The binder covers a surface on a MoaD/ThiS family protein from Candidatus Methanosuratincola sp. where an exposed strand and its flanking loops lie beside a helix. The binder is a nanobody, numbered sequentially along its chain. Every structure and binding effect described here is computed, and none is measured.

Target: MKVRVTYMAVLRGVSEIPEREIEFNGSTLGDLVEFLRATEPAALKSRMFDESSRMRADIVVFINDADSMLTGGMAAPLKDGDEVVFLPSVHGG

Starting nanobody: QVQLVESGGGVVQAGGSLRLSCAASGSTIRIHAMAWYRQAPGNVRRLVAAITTKDNDINYEDSVRGRFTISRDNAENTVSLQMNSLKPEDTAIYYCNVIYLSEGSPIGRTSWGQGTQVTVSS

Here is the predicted structure of the unmutated complex.
Amino acid sequence: MKVRVTYMAVLRGVSEIPEREIEFNGSTLGDLVEFLRATEPAALKSRMFDESSRMRADIVVFINDADSMLTGGMAAPLKDGDEVVFLPSVHGG
Amino acid sequence: QVQLVESGGGVVQAGGSLRLSCAASGSTIRIHAMAWYRQAPGNVRRLVAAITTKDNDINYEDSVRGRFTISRDNAENTVSLQMNSLKPEDTAIYYCNVIYLSEGSPIGRTSWGQGTQVTVSS
């Protein structure tokens, strides 16, 4: 499966490559997130994930401009060509 | 644009060792991360080990920790996986994976190897 990934706001600032085409083996947002977590430097991982490797609650993930929580969170299905955007919330502080 | 050449797979008895190697070639000058994944029959492709190039952060799947070692050589375009104490459940196709940025491109890309079979007999 191939998707476009974009890191926004503070995640963009700590990402070496904030925009990517990702080819991975999986079908859900959770599968994509595990792929990304395995291949990111510590600075980005510390901004996206807590010490239990769960995504921080202030990160909103959009799949084709729709909040992924509306389609299942980490279980949300992905399709070839989807655009996935990781955006930290400014009010989640 | 990046080509991957995998080597080192084969058949080995339980308790034995294999070393996989993957060389990335092409016009790529910035490799972000290199990894090994594996896929057993009927299963999804799963991470075995990954290493990032900026800070050499290493991640292992729990089942291989202490038995497998991922490393990059001084050329920074080759990743190896030393697999010790092999078990029948390690039998899978092993895939090399690279995340990279080509010179002149603002968009990162992934590349996957063709896979190399590792078979561990009891």

The nanobody's CDR3 loop runs along target strand E19–E23, while CDR2 sits near target A38–K45. Each variant is made from the parent, the best design so far, and compared with it. Mutations are always in the nanobody.

## Variant 1: N59S + I99Y

In CDR2, N59 hydrogen-bonds to target K45 and the A38 backbone. In CDR3, I99 rests against target F35 and T39. Does N59S + I99Y reduce predicted affinity?

Result: Yes, sharply. No reliable complex emerges. Serine may be too short or tyrosine too bulky, but their effects cannot be separated.

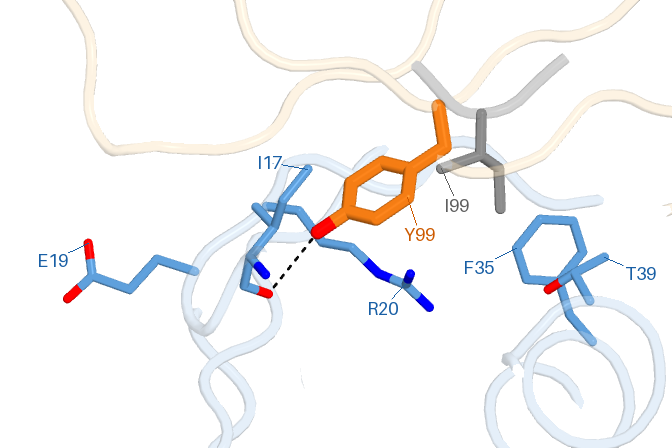
I99Y near target I17, R20, F35 and T39, with the old side chain gray, the new one orange and target residues blue. The close-ups each come from a single predicted structure, whose polar contacts are dashed; the text goes by what most predictions agree on, which may be fewer bonds.

## Variant 2: N59G + G108P

N59 bonds to target A38 and K45, while G108 in CDR3 pairs backbone to backbone with target E19 and E21. True or false: N59G + G108P is predicted to cost binding.

Result: True, a great deal, and the binding position becomes uncertain. Proline lacks a backbone NH, so it probably disrupts strand pairing, though removing the asparagine may also matter.

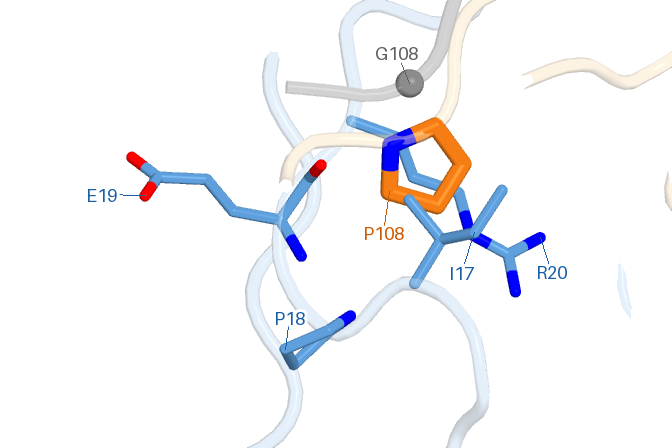
G108P overlaid on the parent's pose, beside target I17–R20.

## Variant 3: H32K + Y100I

H32 in CDR1 hydrogen-bonds to target E16, R20, E40 and the T39 backbone. Y100 in CDR3 only grazes target I17. Is H32K + Y100I expected to at least match the parent?

Result: No, it falls far short, with no dependable pose. A flexible lysine may be unable to reproduce the histidine ring's bonding geometry.

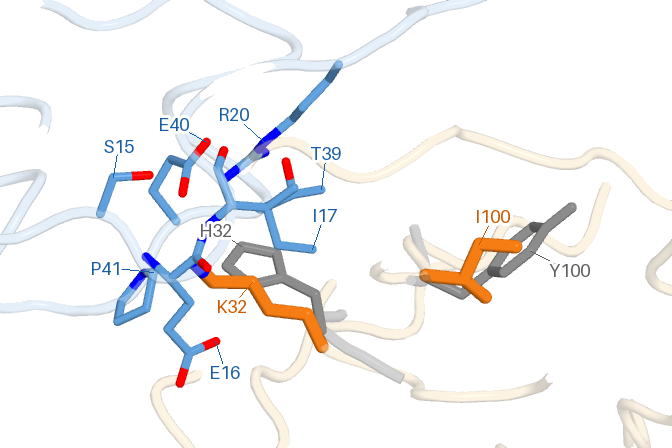
H32K + Y100I overlaid on the parent's pose, near target E16, I17, R20 and E40.

## Variant 4: I99L + P106T

I99 contacts target F35 and T39, and P106, also in CDR3, brushes target E19. Is I99L + P106T predicted to make the binder stickier?

Result: Yes, and it becomes the parent. L99 lies against target I17 and R20, while T106 stays peripheral. Binder H32 loses its bonds to target R20 and T39. Leucine branches farther from the backbone and may fit better here, although neither mutation is tested alone.

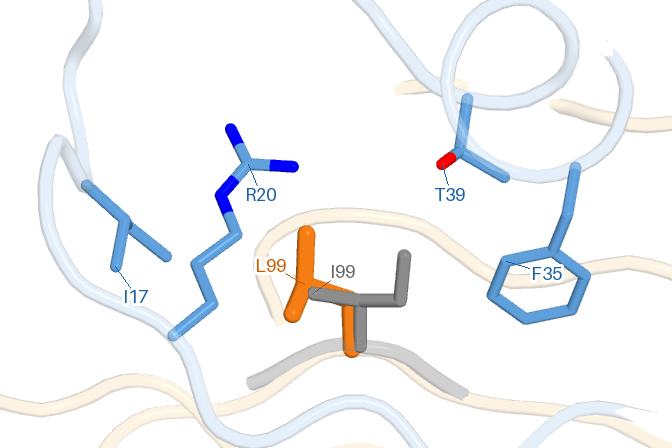
I99L among target I17, R20, F35 and T39.

## Variant 5: N59W + G108D

N59 still bonds to target A38 and K45, and G108 to target E19 and E21. Does N59W + G108D show enhanced computed affinity?

Result: No, it is greatly diminished, and the pose is unresolved. Tryptophan may crowd the helix, and aspartate may be repelled by the strand's glutamates.

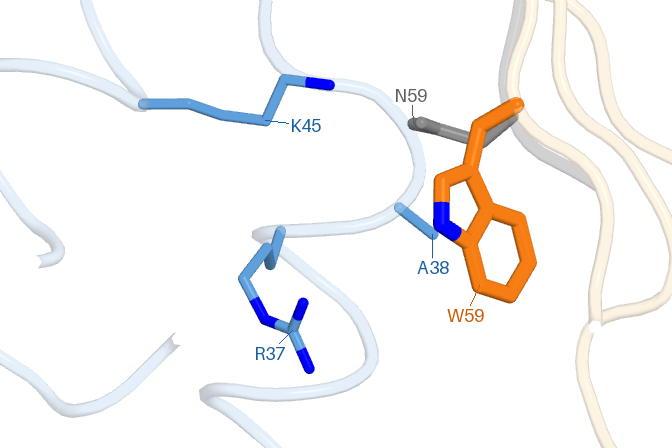
N59W overlaid on the parent's pose, near target R37, A38 and K45.

## Variant 6: L99M + R109Y

L99 touches target I17 and R20, and R109 in CDR3 forms a salt bridge with target E21. Does L99M + R109Y retain less predicted affinity than the parent?

Result: Yes, far less. M99 keeps the same neighbors, and Y109 leans on E21 without pairing charges. The missing salt bridge is a plausible cause, though methionine's flexibility could contribute.

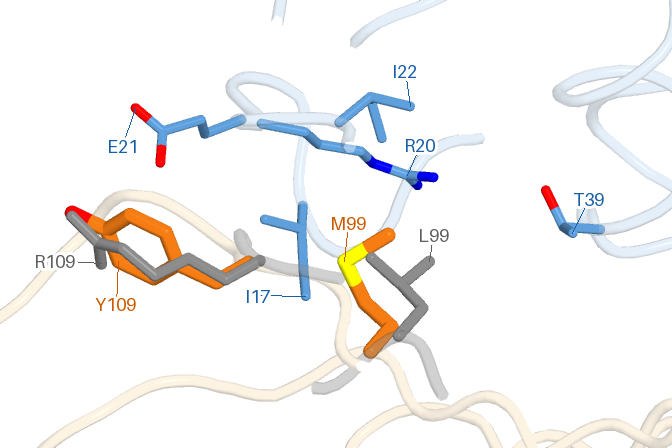
L99M + R109Y beside target I17, R20 and E21.

## Variant 7: N59Q + T110Y

N59 reaches target A38 and K45. T110 in CDR3 bonds to the target backbone at E21 and E23 and nestles against I22 and F35. Does N59Q + T110Y reduce modelled affinity?

Result: Yes, severely, and the new contacts cannot be trusted. Both side chains grow, possibly beyond the space available.

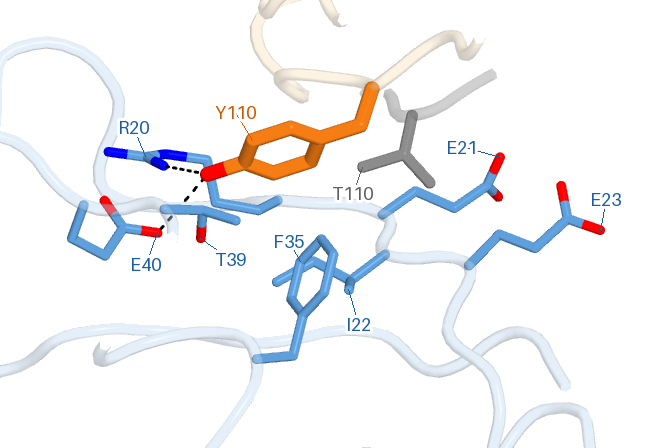
T110Y near target R20–E23, F35 and E40.

## Variant 8: H32N + T110Y

H32 now bonds to target E16 and touches I17, while T110 links the target strand with F35. True or false: H32N + T110Y is expected to lose binding.

Result: True, by a wide margin. N32 preserves histidine's contacts. Y110 bonds to target R20 and E40 but gives up the backbone bonds and F35, and binder W112 loses its packing against target E23. This suggests that the new bonds cannot replace threonine's fit along the strand, although H32N may share the blame.

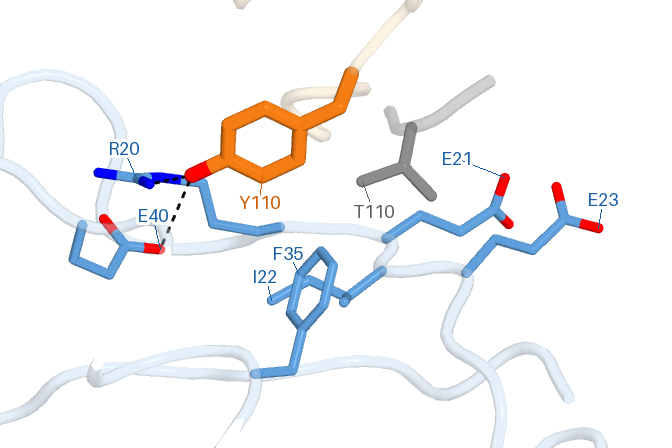
T110Y with target R20–E23, F35 and E40.

## Variant 9: G108Y + R109Q + T110R

G108, R109 and T110 hold target E19–E23 through backbone bonds and a salt bridge. Is G108Y + R109Q + T110R predicted to be at least as good as the parent?

Result: No, it falls far below, with no clear binding position. Adding bulk while removing the charge at 109 probably upsets the strand pairing.

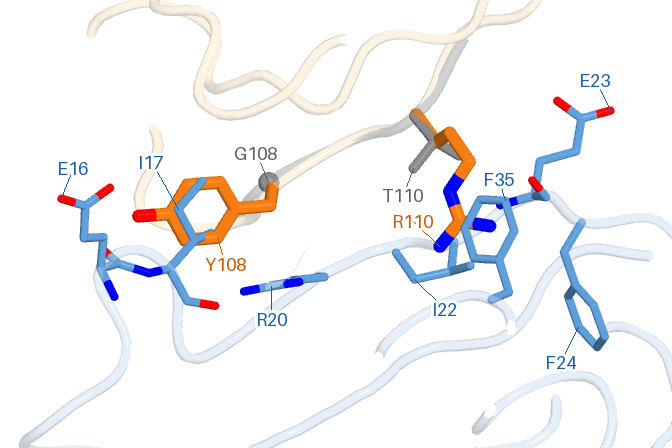
G108Y + T110R overlaid on the parent's pose, near target I17, R20, I22 and F35.

## Variant 10: A33T + D57L + N59I

A33 in CDR1 touches target T39, D57 in CDR2 forms a salt bridge with target K45, and N59 bonds to target A38 and K45. Is A33T + D57L + N59I expected to be stickier?

Result: No, much less sticky, and the complex is poorly defined. Leucine and isoleucine offer K45 no polar partner, and threonine may crowd T39.

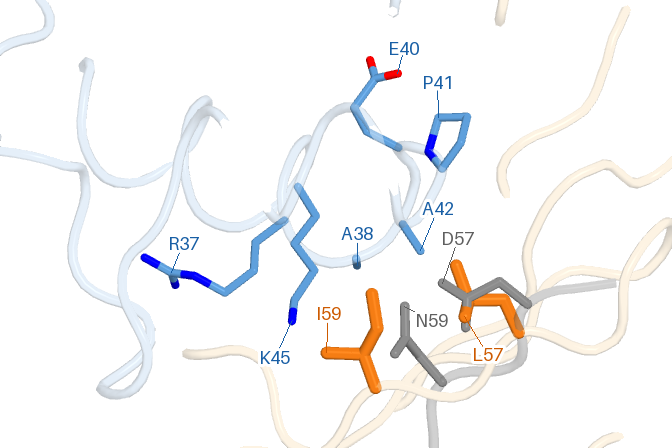
D57L + N59I near target A38, P41 and K45.

## Variant 11: K54E + D57T

In CDR2, K54 and D57 form salt bridges with target E16 and K45, respectively. Does K54E + D57T show enhanced predicted affinity?

Result: Yes, and it becomes the parent despite losing both bridges. E54 touches target P41 and the like-charged E16, while T57 only skims the target. Binder T52 gains contact with P41 and a bond to the target's T39 backbone. Better seating of CDR2 may outweigh the less favorable charges.

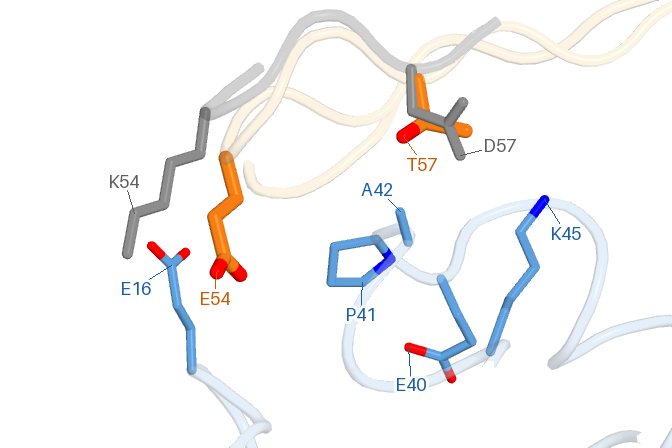
K54E + D57T near target E16, P41 and K45.

## Variant 12: E54K + T57V

E54 lies against target E16 and P41, and T57 lightly touches target E40–A42 and K45. Does E54K + T57V retain less computed affinity?

Result: Yes, far less, with no reliable pose. Restoring the positive charge does not rescue this pair, and the contacts leave the loss unexplained.

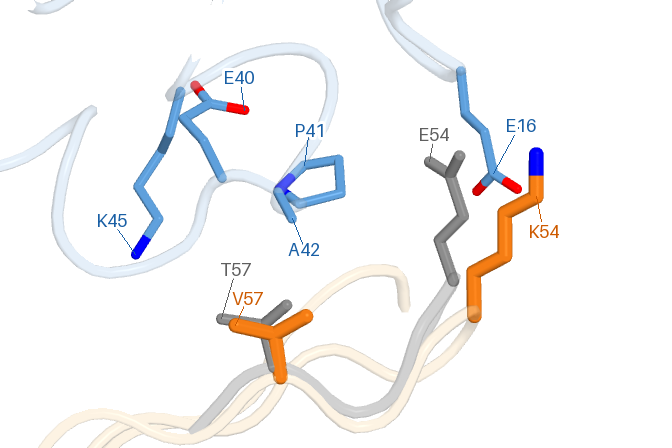
E54K + T57V overlaid on the parent's pose, near target E16, P41 and K45.

## Variant 13: T52F + D55W

In CDR2, T52 and D55 both touch target P41 and bond to the target backbone at T39 and A42, respectively. Does T52F + D55W lower predicted affinity?

Result: Yes, greatly, and the binder's placement is uncertain. Large aromatic rings probably overfill this spot and sacrifice its hydrogen bonds.

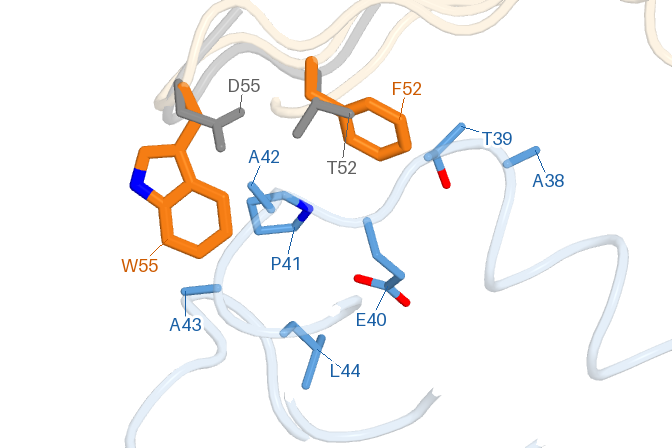
T52F + D55W overlaid on the parent's pose, near target T39, P41 and A42.

## Variant 14: E54R + T57D

E54 contacts target E16 and P41, while T57 hardly reaches target K45. True or false: E54R + T57D is predicted to weaken binding.

Result: True, it weakens it. Both salt bridges return, but binder T52 loses its bond to target T39 and its contact with P41. This mirrors variant 11 and again suggests that loop seating matters more than these charge pairs.

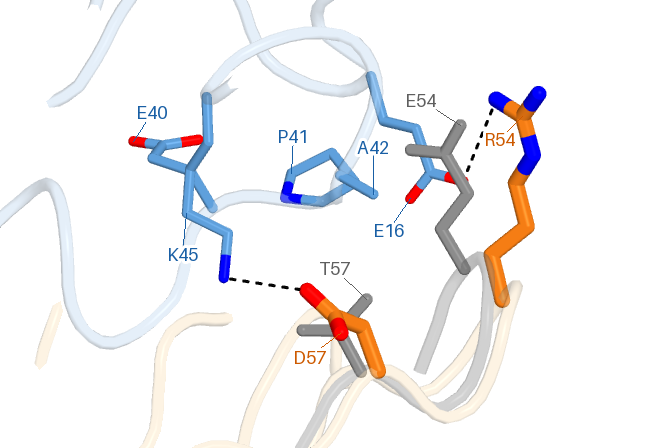
E54R + T57D near target E16, P41 and K45.

## Variant 15: T53V + N56G + S102H

T53 and N56 in CDR2 and S102 in CDR3 have no consistent contact with the target. Is T53V + N56G + S102H expected to at least equal the parent?

Result: Yes, it surpasses the parent and replaces it. The new residues also lack lasting target contacts, so contacts do not explain the gain. An effect on loop shape is possible, since glycine accommodates tight turns.

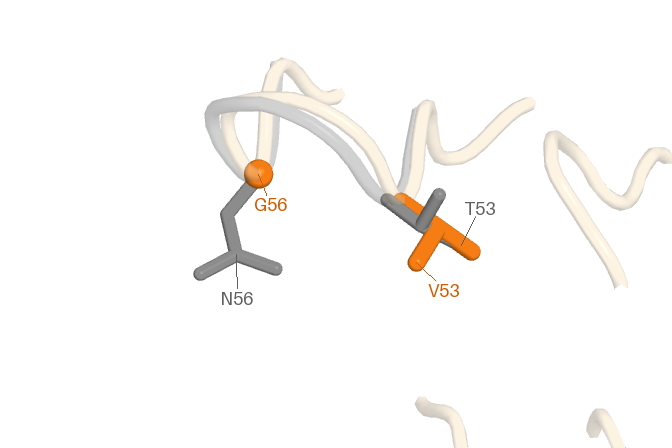
T53V + N56G, with no target residue near enough to show.

## Variant 16: E54K + L99V

E54 touches target E16 and P41, and L99 touches target I17 and R20. Is E54K + L99V predicted to bind more tightly?

Result: No, much more weakly. K54 touches E16 without a salt bridge, and V99 only grazes target R20 and T39. Binder H32 and N59 regain bonds to the target backbone, but T52 loses its packing against T39, and T110 its backbone bond to target E21. Valine may be too short, and lysine may unsettle CDR2.

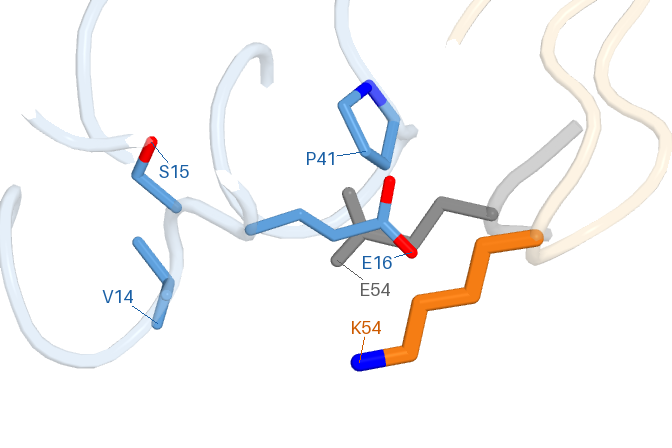
E54K near target V14, S15, E16 and P41.

## What the predictions favor

Variant 15 is the best design overall and is predicted to bind far better than the start. It carries T53V + K54E + N56G + D57T + I99L + S102H + P106T.

Final nanobody: QVQLVESGGGVVQAGGSLRLSCAASGSTIRIHAMAWYRQAPGNVRRLVAAITVEDGTINYEDSVRGRFTISRDNAENTVSLQMNSLKPEDTAIYYCNVLYLHEGSTIGRTSWGQGTQVTVSS

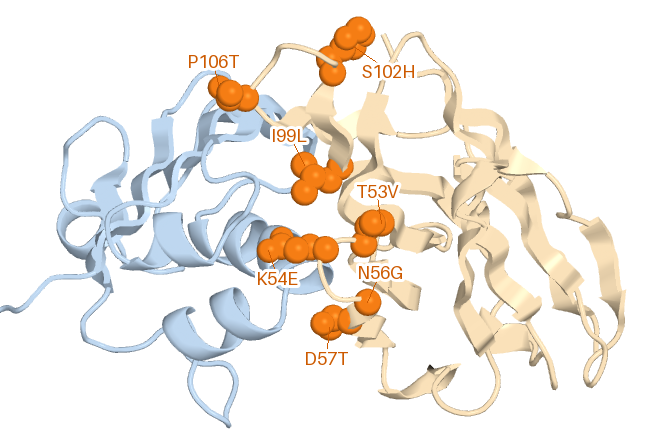
The final complex, with the target pale blue, the binder pale orange and side chains changed from the start as orange spheres.

Because mutations always come in groups, preferences at single positions are inferences. The predictions favor a CDR3 paired with the target strand, with glycine at 108, arginine at 109 facing target E21, and a compact threonine at 110. Leucine at 99 supplies nonpolar contact with target I17 and R20. Framework Y37 and W112, never varied, cover target F35.

In CDR2, the predictions favor small polar residues at 52 and 55 that bond to the target backbone around P41. They also prefer E54 with T57 over the salt-bridging alternatives. The changes to avoid are bulk at 52, 55, 108 or 110, loss of the charge at 109, and charge pairs gained at the expense of close fit. Replacing H32 or N59 also calls for caution, since every variant that does so is predicted to bind far worse.